# Reshaping a nanobody's CDR3 against a Pedobacter lipocalin-like protein

The starting design is a nanobody that sits against the strands and neighbouring loops of its target, a lipocalin-like domain-containing protein from Pedobacter, mainly through CDR3.

Target sequence: MAFVALLFIACNGISQNNITGTYVNHASSEFSVADDTLIVEHDKDHNYLIHRTTKFQVIDEAGKKGRPQHETEEWKAVFDEGSQSMTENRKGRIISFDLTKGILTLENSTYQRIN

Starting nanobody: QVQLVESGGGLVQAGDSLRLSCAASGRTSSIEYMAWFRQAPGKEREFVAAIGWSDGTTYYADSVRGRFTISKDNAKNTVNLRMNSLKSEDTAIYYCAASDRPLGGLFGFPDRWDYWGQGTQVTVSS

Backbone model:
Amino acid sequence: MAFVALLFIACNGISQNNITGTYVNHASSEFSVADDTLIVEHDKDHNYLIHRTTKFQVIDEAGKKGRPQHETEEWKAVFDEGSQSMTENRKGRIISFDLTKGILTLENSTYQRIN
Amino acid sequence: QVQLVESGGGLVQAGDSLRLSCAASGRTSSIEYMAWFRQAPGKEREFVAAIGWSDGTTYYADSVRGRFTISKDNAKNTVNLRMNSLKSEDTAIYYCAASDRPLGGLFGFPDRWDYWGQGTQVTVSS
Repeated sequence: MAFVALLFIACNGISQNNITGTYVNHASSEFSVADDTLIVEHDKDHNYLIHRTTKFQVIDEAGKKGRPQHETEEWKAVFDEGSQSMTENRKGRIISFDLTKGILTLENSTYQRIN
Repeated sequence: QVQLVESGGGLVQAGDSLRLSCAASGRTSSIEYMAWFRQAPGKEREFVAAIGWSDGTTYYADSVRGRFTISKDNAKNTVNLRMNSLKSEDTAIYYCAASDRPLGGLFGFPDRWDYWGQGTQVTVSS
């Protein structure tokens, strides 16, 4: 009589992947318009990498938009599951997540998840 | 690495003038820009004025242009905001900010500034 053992396979990445993704924000000021992208990537344990790309155009005194420009930043952050937030390690900026709405908040700016 | 302390806030009447000062300390040689922002109750923090630390180029929000003057004193590591012809709409907490990076046209966005003071209250009564 052969015994068949059922193996339970736990997917280690399930809980850690729920905040990863691409989050976008469009903003304007008197001096520029900007499309800002945050890519949240899991590294290890509670550690994440955040890749920021800002595409922007300067607005001159006549209200005319200049050439498209871009800037990038790279952050490391530690995620706290209890608060659903992380603090990035260069400037201490607070990043919070609302997983049910797919929203990332960087201090006071709201980014919408697109994937 | 940079600490900012504002002073000069208070209660004034509409039409009055007021002068704010912000003293920078710490690694001040890295400063590229200094600015004033403000936050009224129930509103988001908004840009008021900025000054390039080395070249002295100034920038103003339209709402304050012609009434407010930003200036600097590099020897004292201070930035000042002279506010003339104050209106009730100018009532807010005023924050000093500094950036150790070139901001290009992004200086109007609060999250691009690296260092912040704790703010000073300005109240303009009618």

All structures and binding outcomes here are computed predictions, not assay measurements. Numbering runs sequentially along each chain, without an antibody scheme.

Binder L106, F107 and F109 pack around target F56, F31 and A27, respectively. Binder D100, R101, D111 and R112 form salt bridges with target K91, E73, R52 and D36, in that order. Each round alters the binder's CDR3 in the incumbent, the best design so far.

## 1. Positions 108 and 112

The substitutions are G to D at position 108 and R to I at position 112. The glycine grazes target S29 and F31; the arginine pairs with target D36 and hydrogen-bonds to T54, close to the like-charged R52.

The variant is predicted to lose much affinity. No reliable pose emerges, and the pairing hides each substitution's share.

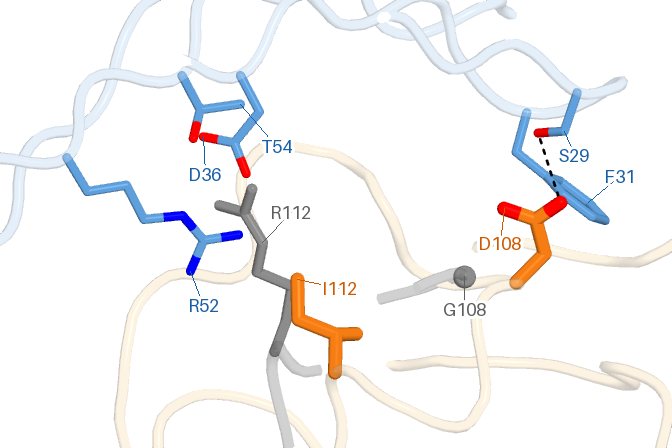
G to D at 108 and R to I at 112 near target S29, F31, D36, R52 and T54, with old side chains gray, new ones orange and target residues blue. These views use one predicted model apiece and draw its polar contacts as dashes; some don't hold up in repeat predictions, and the text doesn't count them.

## 2. Position 108

G to D at position 108 now comes alone, beside target S29 and F31.

Calculations indicate that it disfavors binding. The aspartate hydrogen-bonds to target S29 and packs on F31, but binder F109 loses target S29 and A34, suggesting crowding. The milder loss implies that isoleucine added to the damage in round 1.

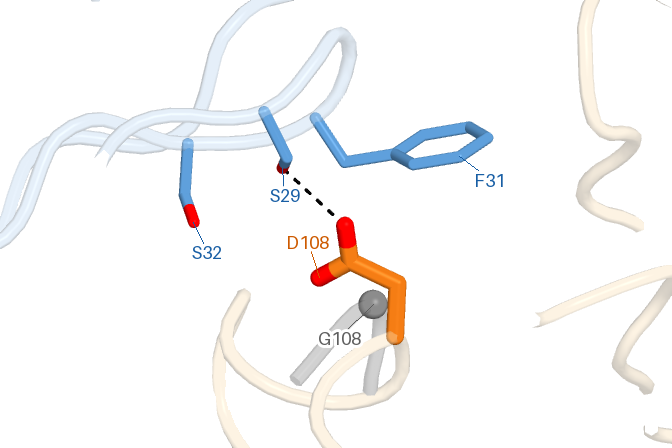
G to D at 108, with target S29, F31 and S32.

## 3. Position 104

G to L at position 104 replaces a residue with no lasting target contact.

The prediction flags essentially no change in affinity. Leucine reaches target F56, but this contact apparently adds little, and the incumbent stays.

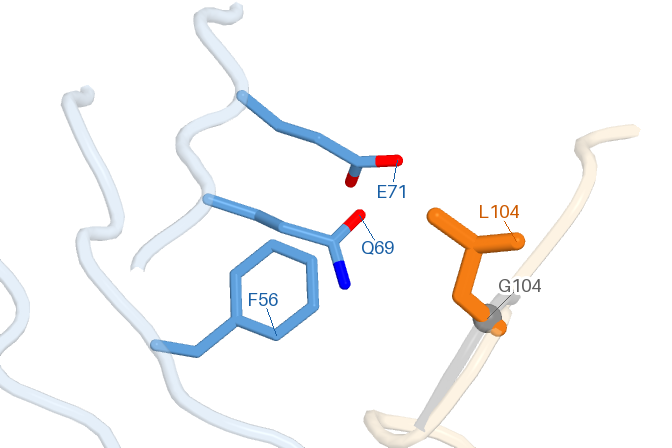
G to L at 104, with target F56, Q69 and E71.

## 4. Position 112

R to W at position 112 removes the salt bridge to target D36 and the hydrogen bond to T54.

Predicted affinity is lower than the incumbent's. Tryptophan packs on target D36, R52 and T54, while binder D111 loses its bridge to R52. The bulky ring may not repay the lost polar contacts.

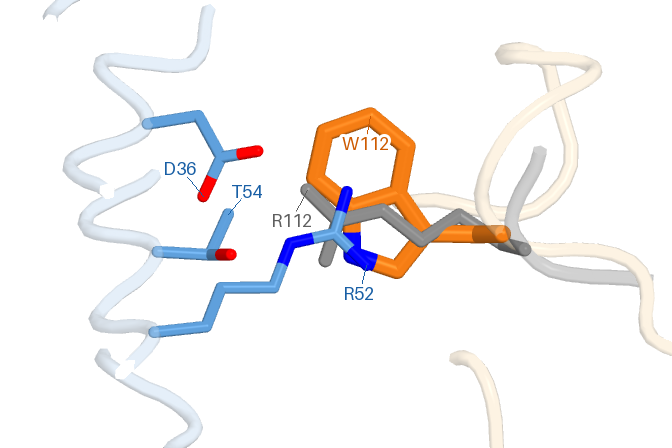
R to W at 112, with target D36, R52 and T54.

## 5. Positions 106 and 109

L to R at position 106 accompanies F to Y at position 109. The leucine packs on target T54 and F56, the phenylalanine on A27, S28, S29 and A34.

Modelled binding is judged worse. The pose shifts: the arginine reaches target N25 and D36, near the like-charged R52, while tyrosine only brushes S29. Lost packing probably matters, though neither substitution is isolated.

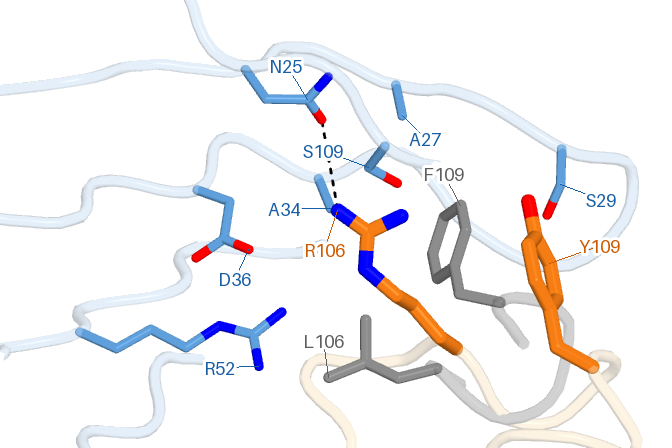
L to R at 106 and F to Y at 109, with target N25, A27, S29, D36 and R52.

## 6. Position 105

G to Y at position 105 adds a ring where the backbone hydrogen-bonds to target S32.

The variant is expected to lose affinity. The hydrogen bond survives and tyrosine packs on target V58, so contacts do not explain the loss. The loop may need glycine's flexibility.

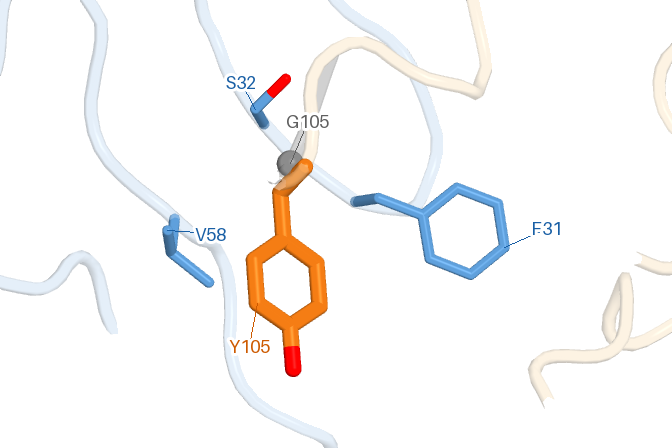
G to Y at 105, with target F31, S32 and V58.

## 7. Position 106

L to F at position 106 enlarges the side chain lying on target T54 and F56.

Calculations indicate that this strongly disfavors the complex. No dependable pose is found; a rigid ring may fit poorly here.

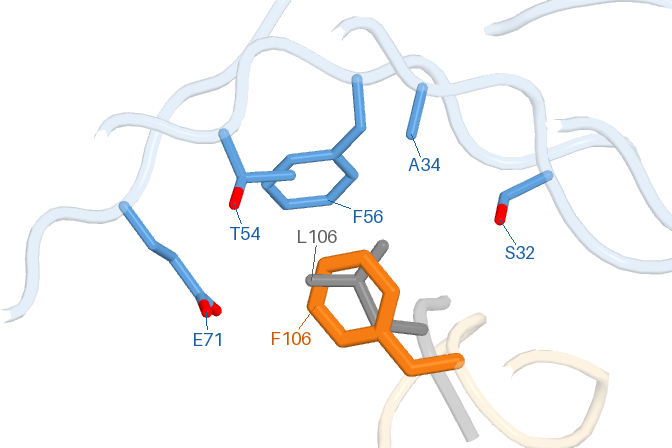
L to F at 106, with target T54, F56 and E71.

## 8. Positions 105 and 109

G to F at position 105 joins F to L at position 109. The glycine's backbone bonds to target S32; the original phenylalanine spans A27 to S29 and A34.

The pair is flagged for a predicted affinity loss. Binder F105 keeps the bond and reaches target V58, while binder L109 covers only target A27 and S28. Round 6 makes the ring at 105 a suspect, without proving it responsible.

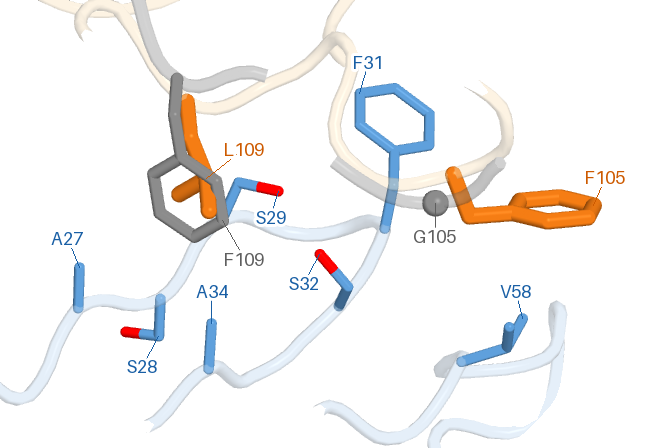
G to F at 105 and F to L at 109, with target A27, S28, S32 and V58.

## 9. Position 111

D to N at position 111 neutralizes a residue that pairs with target R52 but lies near the acidic D36.

Predicted affinity is higher, making this the incumbent. Asparagine hydrogen-bonds to target R52, S109 and Y111 and packs on target L106 and S109. The amide probably helps by removing repulsion and by donating as well as accepting hydrogen bonds.

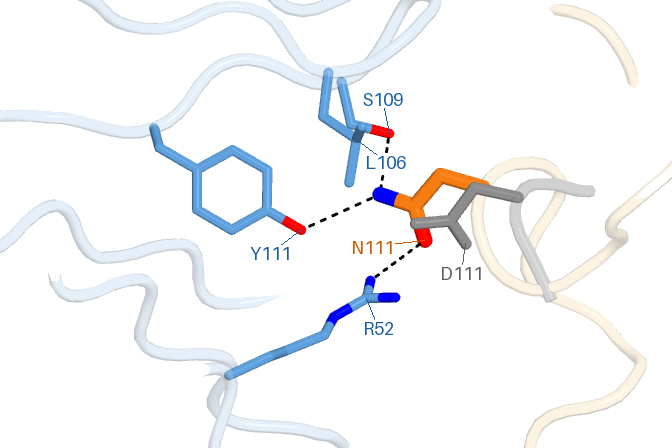
D to N at 111, with target R52, L106, S109 and Y111.

## 10. Positions 111 and 112

N to S at position 111 shortens the residue bonded to target R52, S109 and Y111. R to E at position 112 reverses the charge facing target D36.

Modelled binding is judged far worse, with no trustworthy pose. Repulsion from target D36 and lost hydrogen bonds could both contribute.

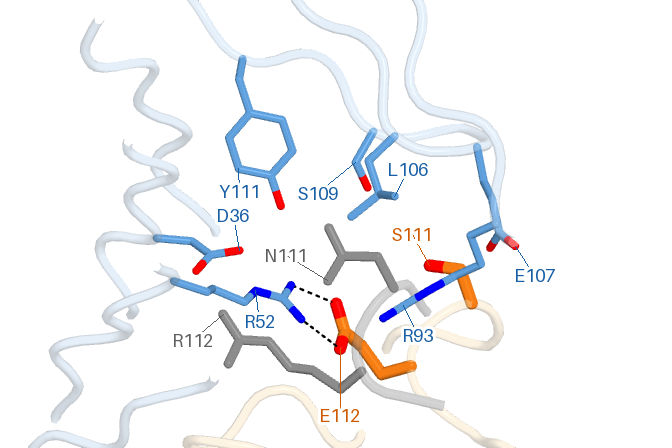
N to S at 111 and R to E at 112, with target D36, R52, S109 and Y111.

## 11. Position 106

L to R at position 106 comes alone, replacing the leucine on target T54 and F56.

The variant is predicted to lose much affinity. Arginine packs on target F56 and pairs with E71, but the pose shifts. Binder N111 loses its bonds to target R52 and S109, and binder R112 its bridge to target D36. One new salt bridge apparently cannot offset this disruption.

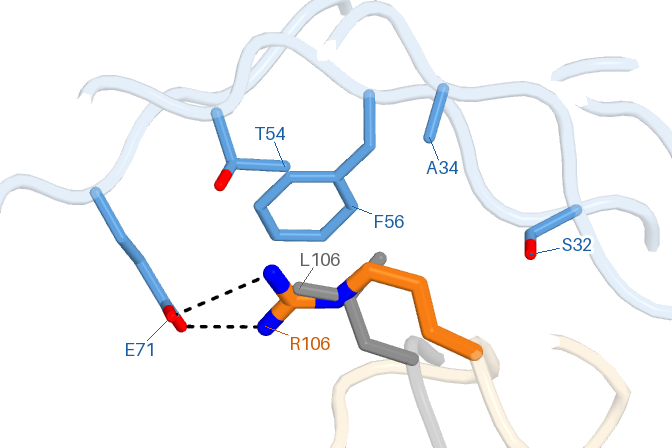
L to R at 106, with target T54, F56 and E71.

## 12. Position 109

F to L at position 109 trims a side chain now touching target A27, S28, S29, S32 and A34.

Calculations indicate that this favors binding, and it joins N111 in the incumbent. Leucine keeps target A27 to S29. Binder N111 gains bonds to target N25 and D36 while losing one to R52, and binder R45 meets target N108. The smaller residue may let the loop settle differently, a benefit not seen in round 8, which had F105 and D111.

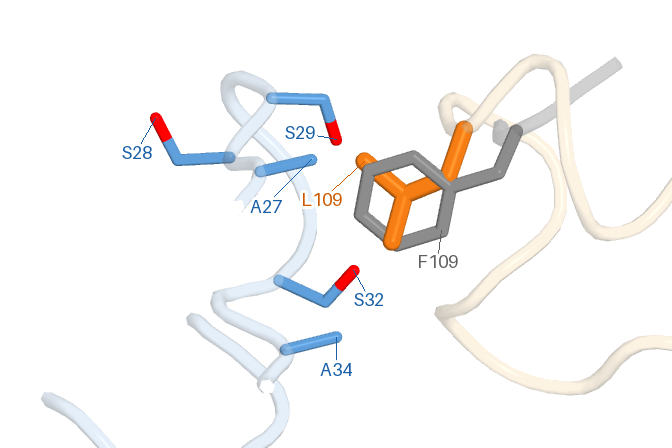
F to L at 109, with target A27, S28, S29, S32 and A34.

## 13. Position 115

Y to K at position 115 replaces a ring packed on target K91.

The prediction flags a large affinity loss. Lysine hardly meets target K91, and binder F107 and L109 lose target F31 and S29, respectively. Swapping a ring for a like charge plausibly unsettles the loop.

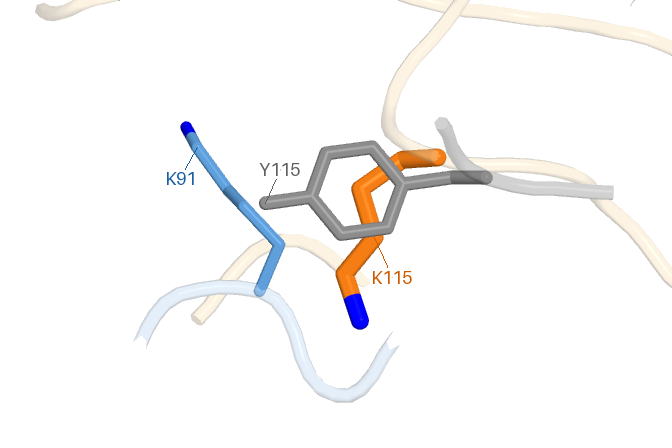
Y to K at 115, with target K91.

## 14. Position 106

L to F at position 106 returns, with the leucine now packing only on target F56.

Predicted affinity is far below the incumbent's. Again no reliable pose forms, suggesting that the ring fits poorly in either background.

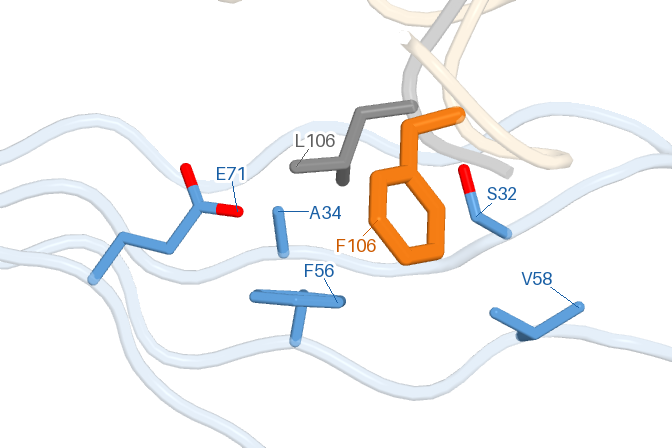
L to F at 106, with target F56, V58 and E71.

## 15. Positions 112 and 115

R to E at position 112 accompanies Y to D at position 115. In this incumbent the arginine pairs with target E71 and E73, and the tyrosine rests on K91.

Modelled binding is judged far worse, without a credible pose. An acid facing glutamates and the missing ring are both plausible causes.

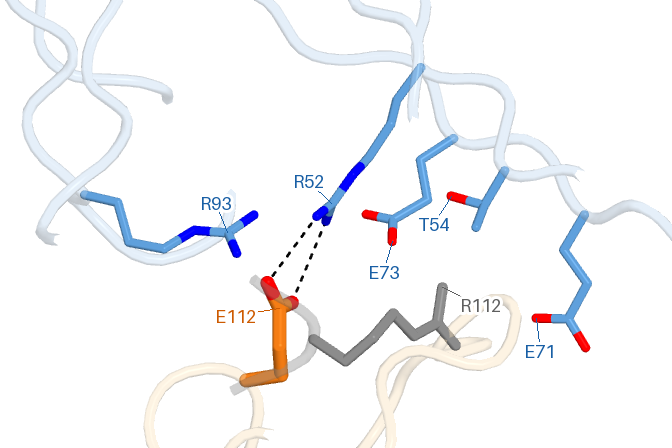
R to E at 112, with target R52, E71 and E73.

## 16. Positions 106 and 112

L to R at position 106 joins R to F at position 112. The leucine touches target F56; the existing arginine bridges to E71 and E73, near the like-charged R52.

The variant is predicted to gain affinity and becomes the incumbent. Binder R106 packs on target F56 and pairs with E71, which binder R101 also reaches. Binder F112 covers target A34, D36, R52 and T54. Given round 11, the substitutions may cooperate, with one supplying the charge the other removes, but neither is tested alone in this background.

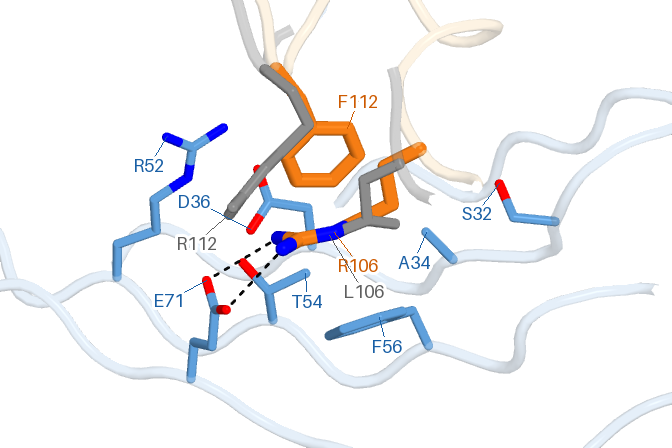
L to R at 106 and R to F at 112, with target A34, D36, R52, T54, F56 and E71.

## 17. Positions 112 and 114

F to L at position 112 shrinks the residue covering target A34, D36, R52 and T54. D to Y at position 114 removes salt bridges to target K91 and R93.

Calculations indicate that the pair strongly disfavors binding. No convincing pose remains, and either loss could be responsible.

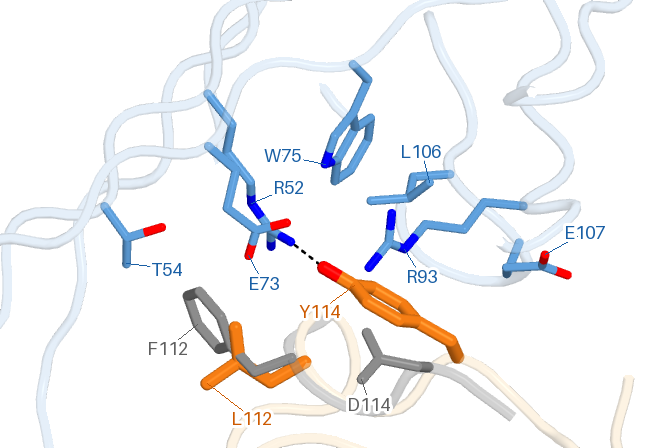
F to L at 112 and D to Y at 114, with target R52, T54 and R93.

## What this target wants

The best design comes from round 16 and carries R106, L109, N111 and F112. It is predicted to bind far better than the start, with a confidently modelled interface.

Final nanobody: QVQLVESGGGLVQAGDSLRLSCAASGRTSSIEYMAWFRQAPGKEREFVAAIGWSDGTTYYADSVRGRFTISKDNAKNTVNLRMNSLKSEDTAIYYCAASDRPLGGRFGLPNFWDYWGQGTQVTVSS

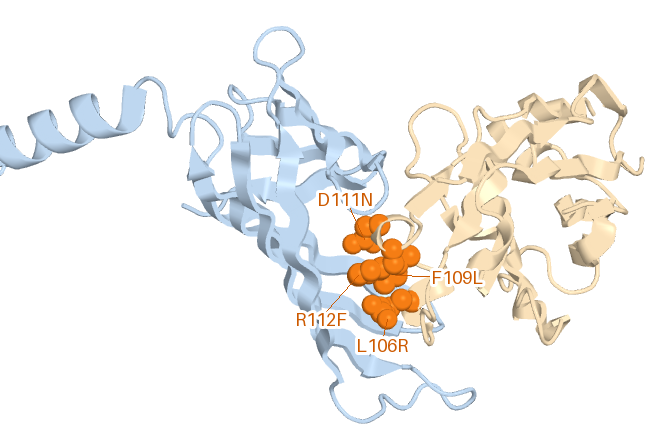
The final complex, with the target pale blue, the binder pale orange and side chains that differ from the start as orange spheres.

The predictions favor a neutral amide at binder position 111, bonding to target N25, R52, S109 and Y111, with leucine at 109 against target A27 to S29. They favor phenylalanine at 112 over target A34, D36, R52 and T54, together with arginine at 106 reaching past target F56 to E71.

Retained contacts complete the modelled interface. Binder F47 and F107 pack on target F31, and binder R101 pairs with target E71 and E73. Target K91 meets the binder's acidic D100 and D114 and aromatic Y115, with D114 also bridging to target R93.

The predictions discourage rings at binder position 105, phenylalanine at 106, aspartate at 108, tryptophan at 112 and lysine at 115. Arginine at 106 fares badly while 112 remains arginine, and glutamate at 112 is disfavored in both pairings tried. An added contact often brings no predicted gain, particularly when it costs neighbouring residues theirs.